Client: The chemical problem here is a surface that is greasy and strongly positive at once: isoleucines, leucines and alanines lie among many arginines. The target is region 2 of a sigma-70 factor from Actinomycetes, a family that helps RNA polymerase recognize promoters. The binder is a minibinder of 74 residues. Here are the starting sequences.

Target: MGDLDEAASVFTGVRPRLFGIAYRMLGSASEADGLLQDVWLRWQATDRSVVDNPGAFLATTTTRLAIDELRSARARRETYVGPWLRSRSTPARTRSWVPSAGRRWNSRS

Starting binder: DTVERIITFILIADGFFDSDDEIEDFLRENFGDEFESPDDWYDSMTPEFRKLFEALESGSDDVREAILELLDEE

Folding the sequences together gives this model.
């Protein structure tokens, strides 16, 4: 009987609740599913013998990864400066320019 | 700090603790002796965290917005 089979049983038992967390935070079933794949990978890598409350551990992991995603998406939206800076677009005949992701290597990030 | 509080509210609201003793242990691990009981922790709640907790309890889609507001204050 493999330890991984027990880990999968625990994860599967709480997965609907983890999905609810991820979905409420991300607003997308597809993104929630992808995040839970990451949670599963981290659970597999965890020394589960020292985890007293697996559900709480998994919910913590899910929430933290979801927050990281929210921060990443917000950062992309808020630090986007493409319309104000033509990133070397040189026909330059369009003012409402398609933004590029960042301007060049950004050492401030 | 803000992230740890968000996690705590989610774990409590979604029922991941089986007893007040587990909540106290979690609070002590993450916040030290700042709170003597779950009631103290609830009483320390700011309006922004109350918004999050109410959204979690109702199962509303407002959870994302409440969290984004909290992250903005960081």
């Amino acid at each position: 009987m493999g330890d991984l089979d027990e880990a999968a049983s625990v994860f599967t038992g709480v997965r609907p609740r983890l999905f609810g967390i991820a979905y409420r935070m991300l607003g997308s079933a597809s993104e929630a599913d992808g995040l839970l794949q990451d949670v599963w990978l981290r659970w597999q890598a965890t020394d589960r013998s020292v985890v007293d409350n697996p559900g709480a551990f998994l919910a913590t992991t899910t929430t933290r990864l979801a927050i990281d995603e929210l921060r990443s998406a917000r950062a992309r939206r808020e630090t986007y400066v493409g319309p104000w800076l033509r990133s070397r677009s040189t026909p330059a005949r369009t003012r409402s320019w398609v933004p590029s992701a960042g301007r060049r290597w950004n050492s401030r990030s | 700090d803000t992230v740890e509080r968000i996690i705590t509210f989610i774990l409590i609201a979604d029922g991941f603790f089986d007893s007040d003793d587990e909540i106290e242990d979690f609070l002590r691990e993450n916040f030290g002796d700042e709170f003597e009981s779950p009631d103290d922790w609830y009483d320390s709640m700011t309006p922004e965290f109350r918004k999050l907790f109410e959204a979690l309890e109702s199962g509303s889609d407002d959870v994302r917005e409440a969290i984004l507001e909290l992250l903005d204050e960081e």

How should I read what follows?

Consultant: Every structure and every outcome here is computed; no binding has been measured. The starting design is the first reference, and a design replaces it only by coming out ahead. In the starting pose, the binder meets the target mainly through helix 1, the loop after it, and helix 5.

Client: What happens when Ile6Ala on helix 1, Phe16Leu in the following loop and Glu22Leu on helix 2 go into the same design?

Consultant: That design is predicted to destabilize the complex by a wide margin, so the reference stays. In the reference, binder Ile6 rests against target Ile67. Binder Phe16 sits among target Arg17, Ile21, Gly55, Ala56 and Ala59, and its backbone hydrogen-bonds to target Asn53, as does binder Glu22. The new pose is too uncertain to read contacts from. Lost hydrophobic bulk may contribute, but the swaps can't be separated.

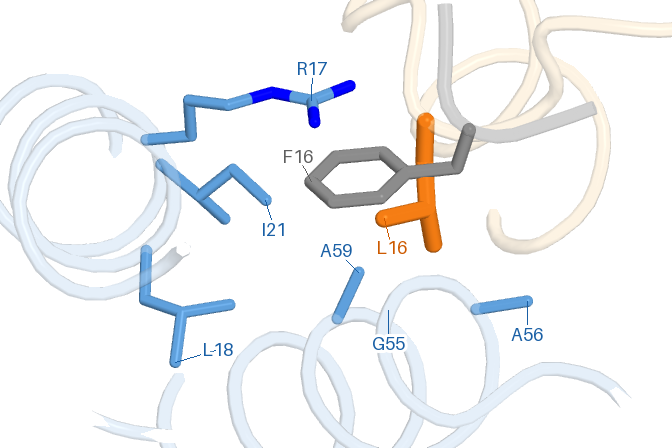
Phe16Leu laid onto the earlier design's pose, with the old side chain gray, the new one orange and target residues such as Arg17, Ile21 and Ala56 blue. These views use one predicted model apiece and draw its polar contacts as dashes; the text counts only contacts that most of the models share.

Client: And Glu4Val on helix 1, by itself?

Consultant: It comes out behind in the prediction, and the reference is unchanged. Binder Glu4 forms a salt bridge with target Arg64, whereas Val4 finds no steady partner. The pose shifts, bringing binder Phe26 against target Ala56 but binder Glu29 close to target Asp52, a like charge. The likely reason is simple: uncharged valine can't pair with arginine.

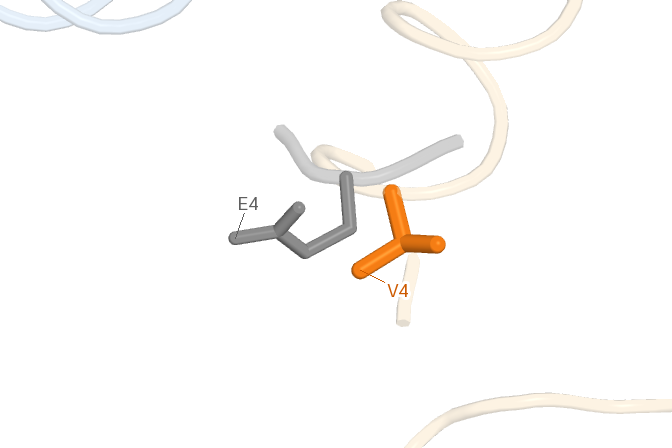
Glu4Val, with the old binder laid onto the new pose and no target residue close enough to be drawn.

Client: Next, Leu56Arg on helix 4, Val63Lys on helix 5 and Glu74Asp in the loop at the end of the chain, made together?

Consultant: This one comes out level in the prediction and isn't carried forward. Residue 56 only grazes target Arg24 before and after. Val63 lies against Arg24, while Lys63 just brushes it, and Asp74 loses the salt bridge that Glu74 makes with target Arg71. Elsewhere, binder Arg64 pairs with target Glu31 and binder Glu65 with target Arg77, but binder Ile10 leaves target Thr63, and binder Arg64 and Ile67 leave target Met25. Gains and losses may roughly cancel.

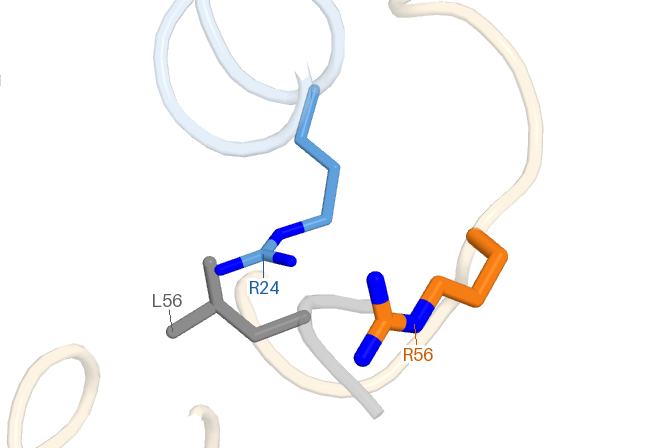
Leu56Arg near target Arg24, with the old binder laid onto the new pose.

Client: What do Asp14Phe at the end of helix 1, Phe16Gln in the loop and Arg64Phe on helix 5 do in combination?

Consultant: Together they are predicted to destabilize the complex strongly, and the reference holds. Asp14 pairs with target Arg24; Phe14 gives up that salt bridge, though its backbone still hydrogen-bonds to target Arg17 and its ring meets Gly20, Ile21, Arg24 and Trp97. Gln16 hydrogen-bonds to Arg17 but keeps only Gly55 and Ala56 of Phe16's hydrophobic surroundings. At 64, contact with target Met25 gives way to Leu26, while Leu70 stays. New contacts from binder Ile12, Ile23 and Tyr42 to target Trp105 don't make up the difference. Losing the charge pair at 14 is a plausible cause, but not an isolated one.

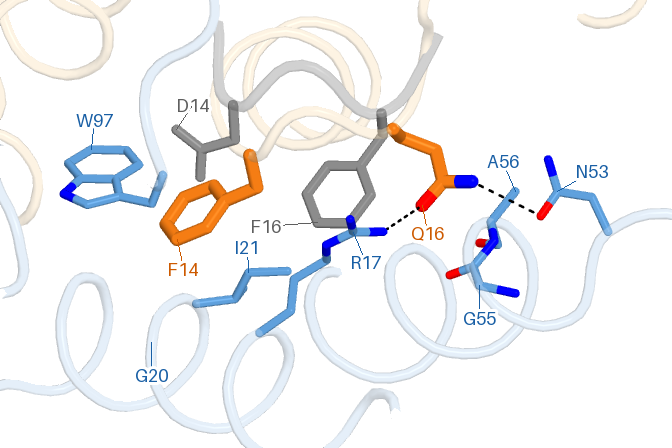
Phe16Gln and Asp14Phe near target Arg17, Ile21, Ala56 and Trp97, with the old binder laid onto the new pose.

Client: What about Phe26Trp on helix 2, alone?

Consultant: It is predicted to stabilize the complex, and this design becomes the reference. Phe26 has no steady contact with the target; Trp26 lightly touches target Ala56 and Thr60 as the pose shifts. Tryptophan's larger aromatic surface may help, although such light contact doesn't fully account for the gain.

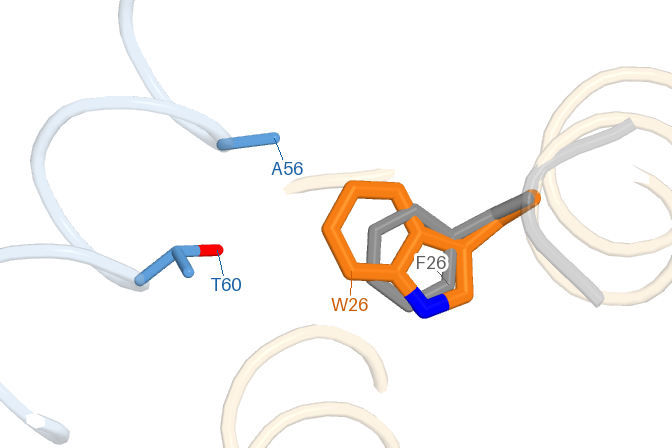
Phe26Trp near target Ala56 and Thr60, with the old binder laid onto the new pose.

Client: Now Gly15Asp and Phe17His in the loop after helix 1, with Leu68Tyr on helix 5?

Consultant: The prediction puts this design far behind, so the reference stays. Residue 15 keeps its backbone hydrogen bond to target Arg17, and Asp15 adds a hydrogen bond to Ser100. Phe17 grazes target Asn53 and Ala56; His17 holds neither steadily. Tyr68 keeps Leu68's contact with target Leu70, adds Arg74, and hydrogen-bonds through its side chain to Leu70's backbone. Binder Asp20 also gains a salt bridge with target Arg104, while the backbone of binder Phe16 loses its bond to Asn53. These mixed changes don't explain so large a drop, and no single swap can be blamed.

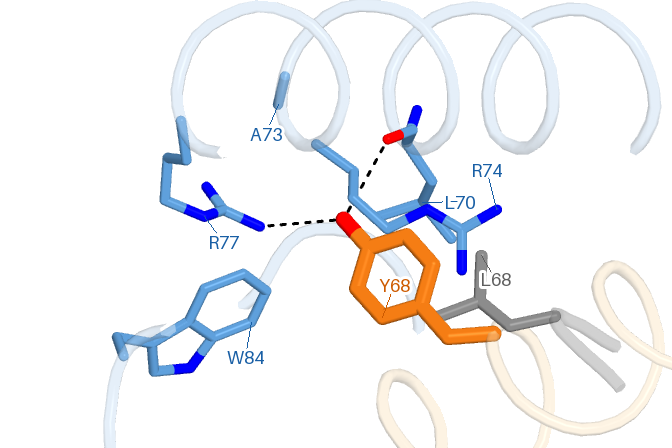
Leu68Tyr near target Leu70, Arg74 and Trp84.

Client: How does a design with Phe16Ile in the loop, Ile23Thr on helix 2 and Asp72Tyr on helix 5 fare?

Consultant: It is predicted to destabilize the complex by a large margin and is not kept. Ile16 retains target Arg17, Gly55 and Ala56 but loses Ile21, Ala59 and the backbone hydrogen bond to Asn53. Thr23 still meets target Trp105, as Ile23 does. Tyr72 lies against target Arg74 without the salt bridge Asp72 makes, and the backbone of binder Asp14 lets go of target Arg17. A neutral tyrosine can't replace the acid's charge, which may be part of the cost.

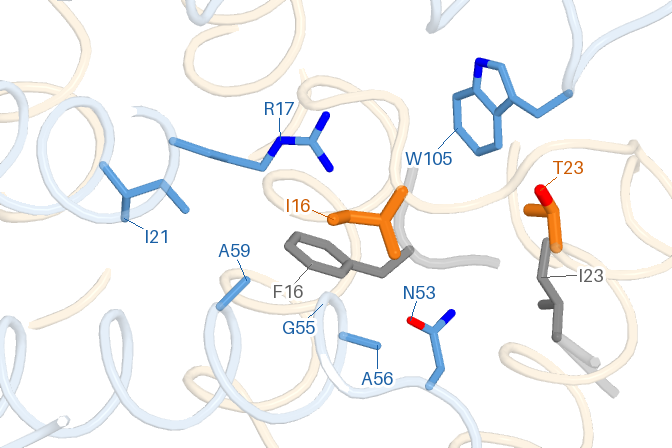
Phe16Ile and Ile23Thr near target Arg17, Ile21, Ala56 and Trp105.

Client: Does Gly59Asn, in the loop before helix 5, matter on its own?

Consultant: Hardly: it comes out level in the prediction, and the reference is unchanged. Gly59 has no steady contact, and Asn59 merely grazes target Arg24. So slight a touch fits so small an effect.

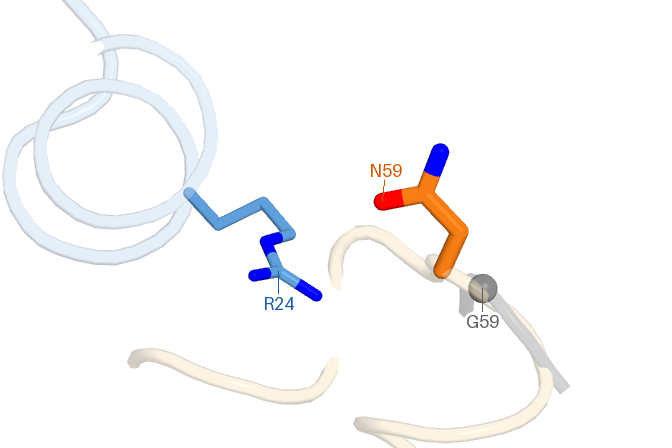
Gly59Asn near target Arg24.

Client: What about Glu4Lys on helix 1, Asp20Glu on helix 2 and Leu71Val on helix 5 as a set?

Consultant: The set comes out behind in the prediction, and the reference remains. Lys4 loses Glu4's salt bridge with target Arg64 and finds no steady contact. Asp20's light touch on target Trp105 disappears with Glu20. Val71 meets target Arg71 instead of Ile67, and binder Leu11 pulls away from target Ala59. Placing a positive lysine where an acid faces arginine is a likely fault, though the other swaps may share it.

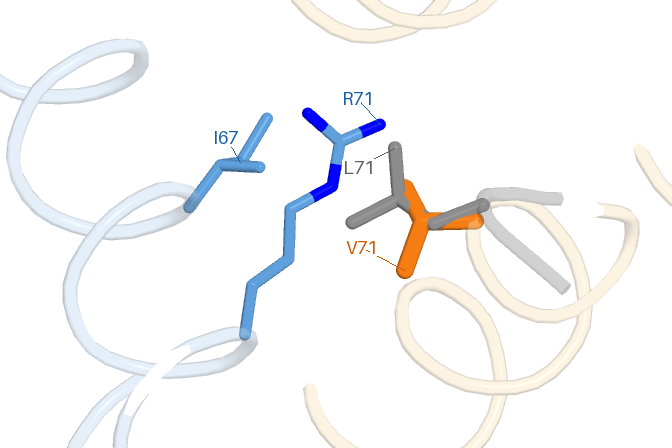
Leu71Val near target Ile67 and Arg71.

Client: And Ile67Thr on helix 5, alone?

Consultant: No real change: the design comes out level in the prediction and isn't adopted. Binder Ile67 sits against target Met25; Thr67 keeps that contact and reaches Leu70 as well. Threonine is more polar but still has a methyl group, which may be enough here.

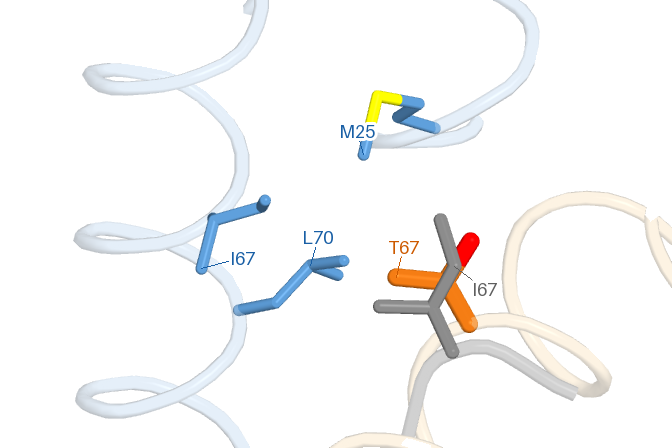
Ile67Thr near target Met25, Ile67 and Leu70.

Client: What if Val3Ala on helix 1, Phe17Leu in the loop and Gly59Asn are combined?

Consultant: The combination is predicted to stabilize the complex, and it becomes the reference. Val3 rests on target Ile67, while Ala3 only skims Arg64, Ile67 and Arg71. Leu17 loses Phe17's faint touch on Asn53 and Ala56, Asn59 grazes Arg24, and binder Leu71 gains target Leu70. Since Gly59Asn alone is level in the earlier reference, the benefit probably needs Val3Ala, Phe17Leu or the combination. The contacts, mostly lighter, don't show why.

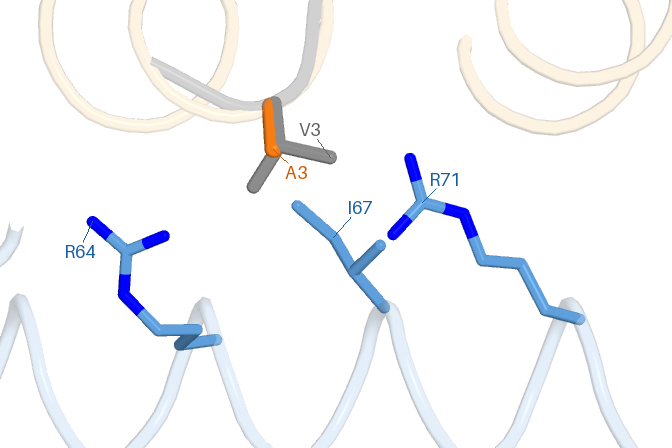
Val3Ala near target Arg64, Ile67 and Arg71, with the old binder laid onto the new pose.

Client: Take Thr8Ala on helix 1, by itself.

Consultant: This swap is predicted to destabilize the complex, so the reference stands. Neither Thr8 nor Ala8 has a steady contact with the target. The pose shifts, but nothing at the interface explains the loss.

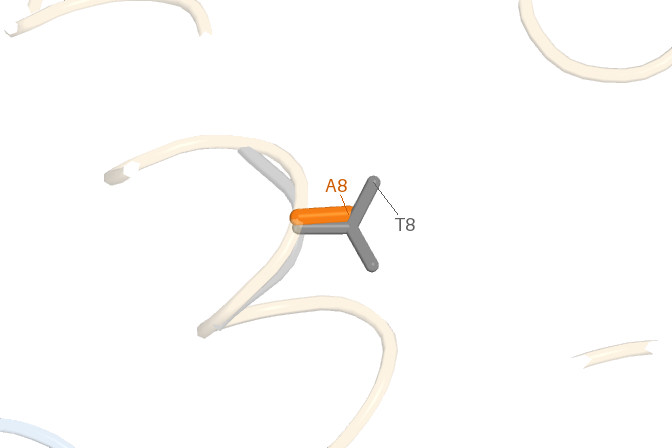
Thr8Ala, with the old binder laid onto the new pose and no target residue close enough to be drawn.

Client: And Ser19Thr, in the loop before helix 2?

Consultant: It comes out level in the prediction and isn't carried forward. Position 19 has no steady target contact with either side chain. Both are small and carry a hydroxyl, consistent with the lack of effect.

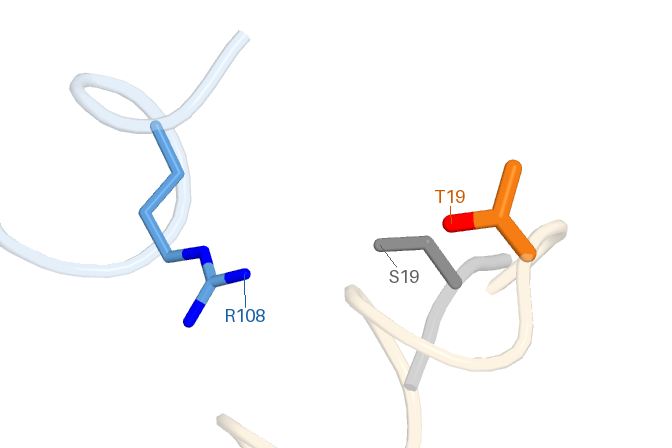
Ser19Thr near target Arg108.

Client: Then Glu4Tyr on helix 1, Ser19Tyr in the loop and Asp25Glu on helix 2, together?

Consultant: That design falls far behind in the prediction, leaving the reference in place. Tyr4 has no steady contact and loses the salt bridge between Glu4 and target Arg64. Tyr19 lightly touches target Trp105, and residue 25 is free of the target either way. The missing charge at 4 is a reasonable suspect, but the design doesn't isolate it.

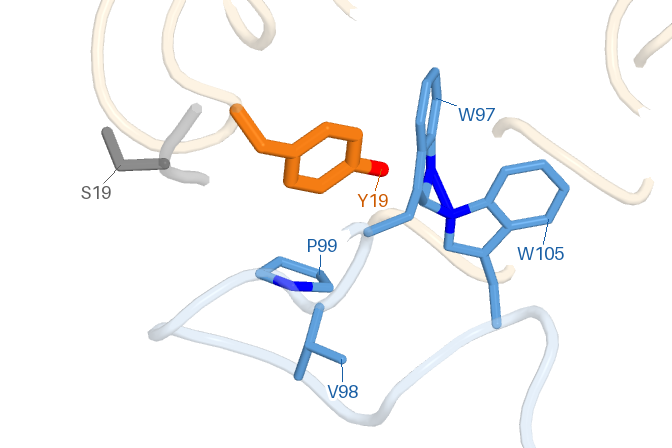
Ser19Tyr near target Trp97, Val98, Pro99 and Trp105, with the old binder laid onto the new pose.

Client: What does Ile7Thr on helix 1 do alone?

Consultant: It is predicted to destabilize the complex strongly, and the reference is kept. Binder Ile7 lies against target Thr60, Thr63 and Arg64. Thr7 instead meets Ala59 and hydrogen-bonds to Thr63, and the binder settles into a different pose. The smaller, more polar side chain probably gives up hydrophobic contact that this spot needs.

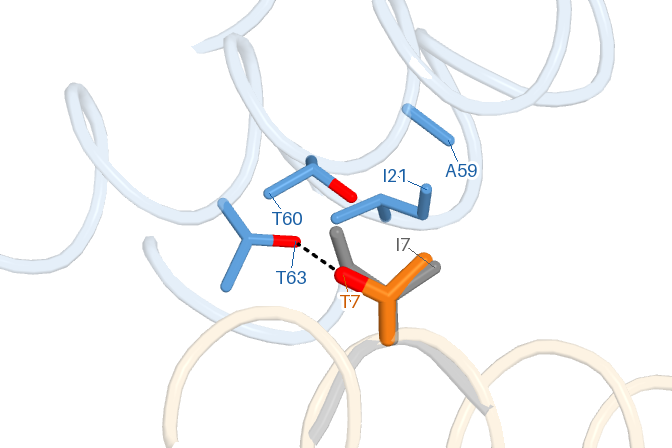
Ile7Thr near target Ile21, Ala59, Thr60 and Thr63, with the old binder laid onto the new pose.

Client: How about Asp14Glu on helix 1, Phe16Ile in the loop and Arg28Gln on helix 2?

Consultant: They come out behind in the prediction, and the reference doesn't change. Glu14 keeps the salt bridge with target Arg24 and lies against Arg17 and Ile21, but the backbone hydrogen bond to Arg17 is gone. Ile16 holds on to Arg17 and Ala56 while losing Ile21, Gly55 and Ala59. Residue 28 has no steady contact before or after. Isoleucine's lack of an aromatic ring may matter at 16, though the shares can't be divided.

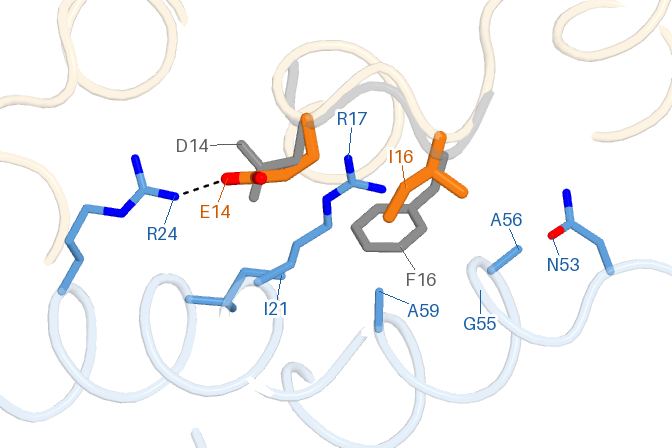
Phe16Ile and Asp14Glu near target Arg17, Ile21, Arg24 and Ala56, with the old binder laid onto the new pose.

Client: Finally for this set of questions, Ile10Leu on helix 1, Arg28Tyr on helix 2 and Arg64Phe on helix 5?

Consultant: The design is predicted to destabilize the complex by a wide margin and is set aside. Leu10 trades Ile10's contact with target Ile21 for one with Thr63, and residue 28 stays clear of the target. Arg64 touches target Met25 and Leu26 and hydrogen-bonds through its side chain to Leu26's backbone. Phe64 meets Leu26, Leu70 and Trp84, with a backbone-to-backbone hydrogen bond to Arg24. Phenylalanine's side chain can't supply the lost hydrogen bond, a possible part of the cost.

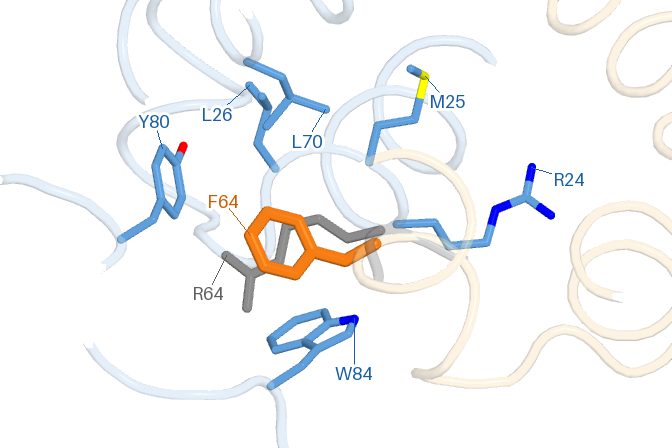
Arg64Phe near target Met25, Leu26, Leu70 and Trp84, with the old binder laid onto the new pose.

Client: Which design is best overall?

Consultant: The one carrying Phe26Trp, Val3Ala, Phe17Leu and Gly59Asn. Compared with the starting design, it is predicted to stabilize the complex by a large margin.

Final binder: DTAERIITFILIADGFLDSDDEIEDWLRENFGDEFESPDDWYDSMTPEFRKLFEALESNSDDVREAILELLDEE

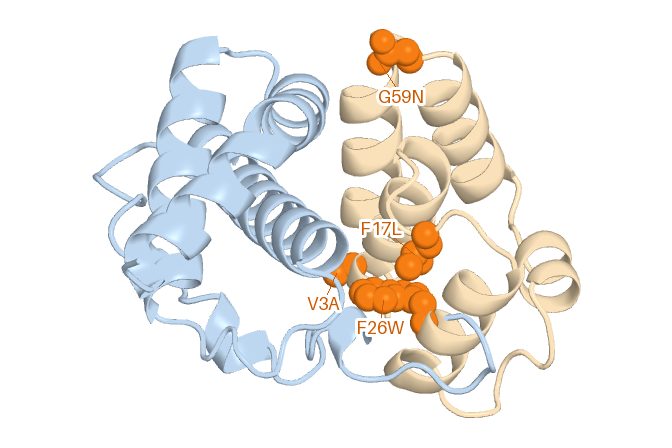
The whole final complex, with the target pale blue, the binder pale orange and the side chains that differ from the start shown as orange spheres.

Client: So what does this target want from a binder?

Consultant: The predictions favor acids facing its arginines and hydrophobic side chains filling the spaces between. The clearest acid is Glu4, opposite target Arg64: valine alone comes out behind, and lysine and tyrosine appear only in losing combinations. Asp14 serves target Arg17 through its backbone and Arg24 through its charge. Its replacements also lose only in company, and since glutamate keeps the salt bridge, charge may not be all that counts there. Asp72 pairs with target Arg74, but its one swap is also mixed with others. Glu74 looks less critical, because a design that loses its salt bridge still comes out level.

Among hydrophobic positions, Ile7 has the firmest support: threonine alone costs a great deal. Phe16 fills the space around target Ile21 and Ala56, and leucine, glutamine and isoleucine all sit in losing designs, never tested alone. Ile6, Ile10, Leu11 and Leu68 add hydrophobic contact, but no swap isolates their worth. Arg64 offers both contact and a hydrogen bond, and phenylalanine there appears only in designs that fall far behind.

Other places are more forgiving. Position 67 accepts threonine, 59 accepts asparagine, and 26 favors tryptophan. Alanine at 3 and leucine at 17 are welcome at least together with Asn59. Thr8 is best left alone, for reasons the contacts don't reveal. Above all, the predictions favor avoiding neutral or positive side chains at 4 and a polar replacement at 7.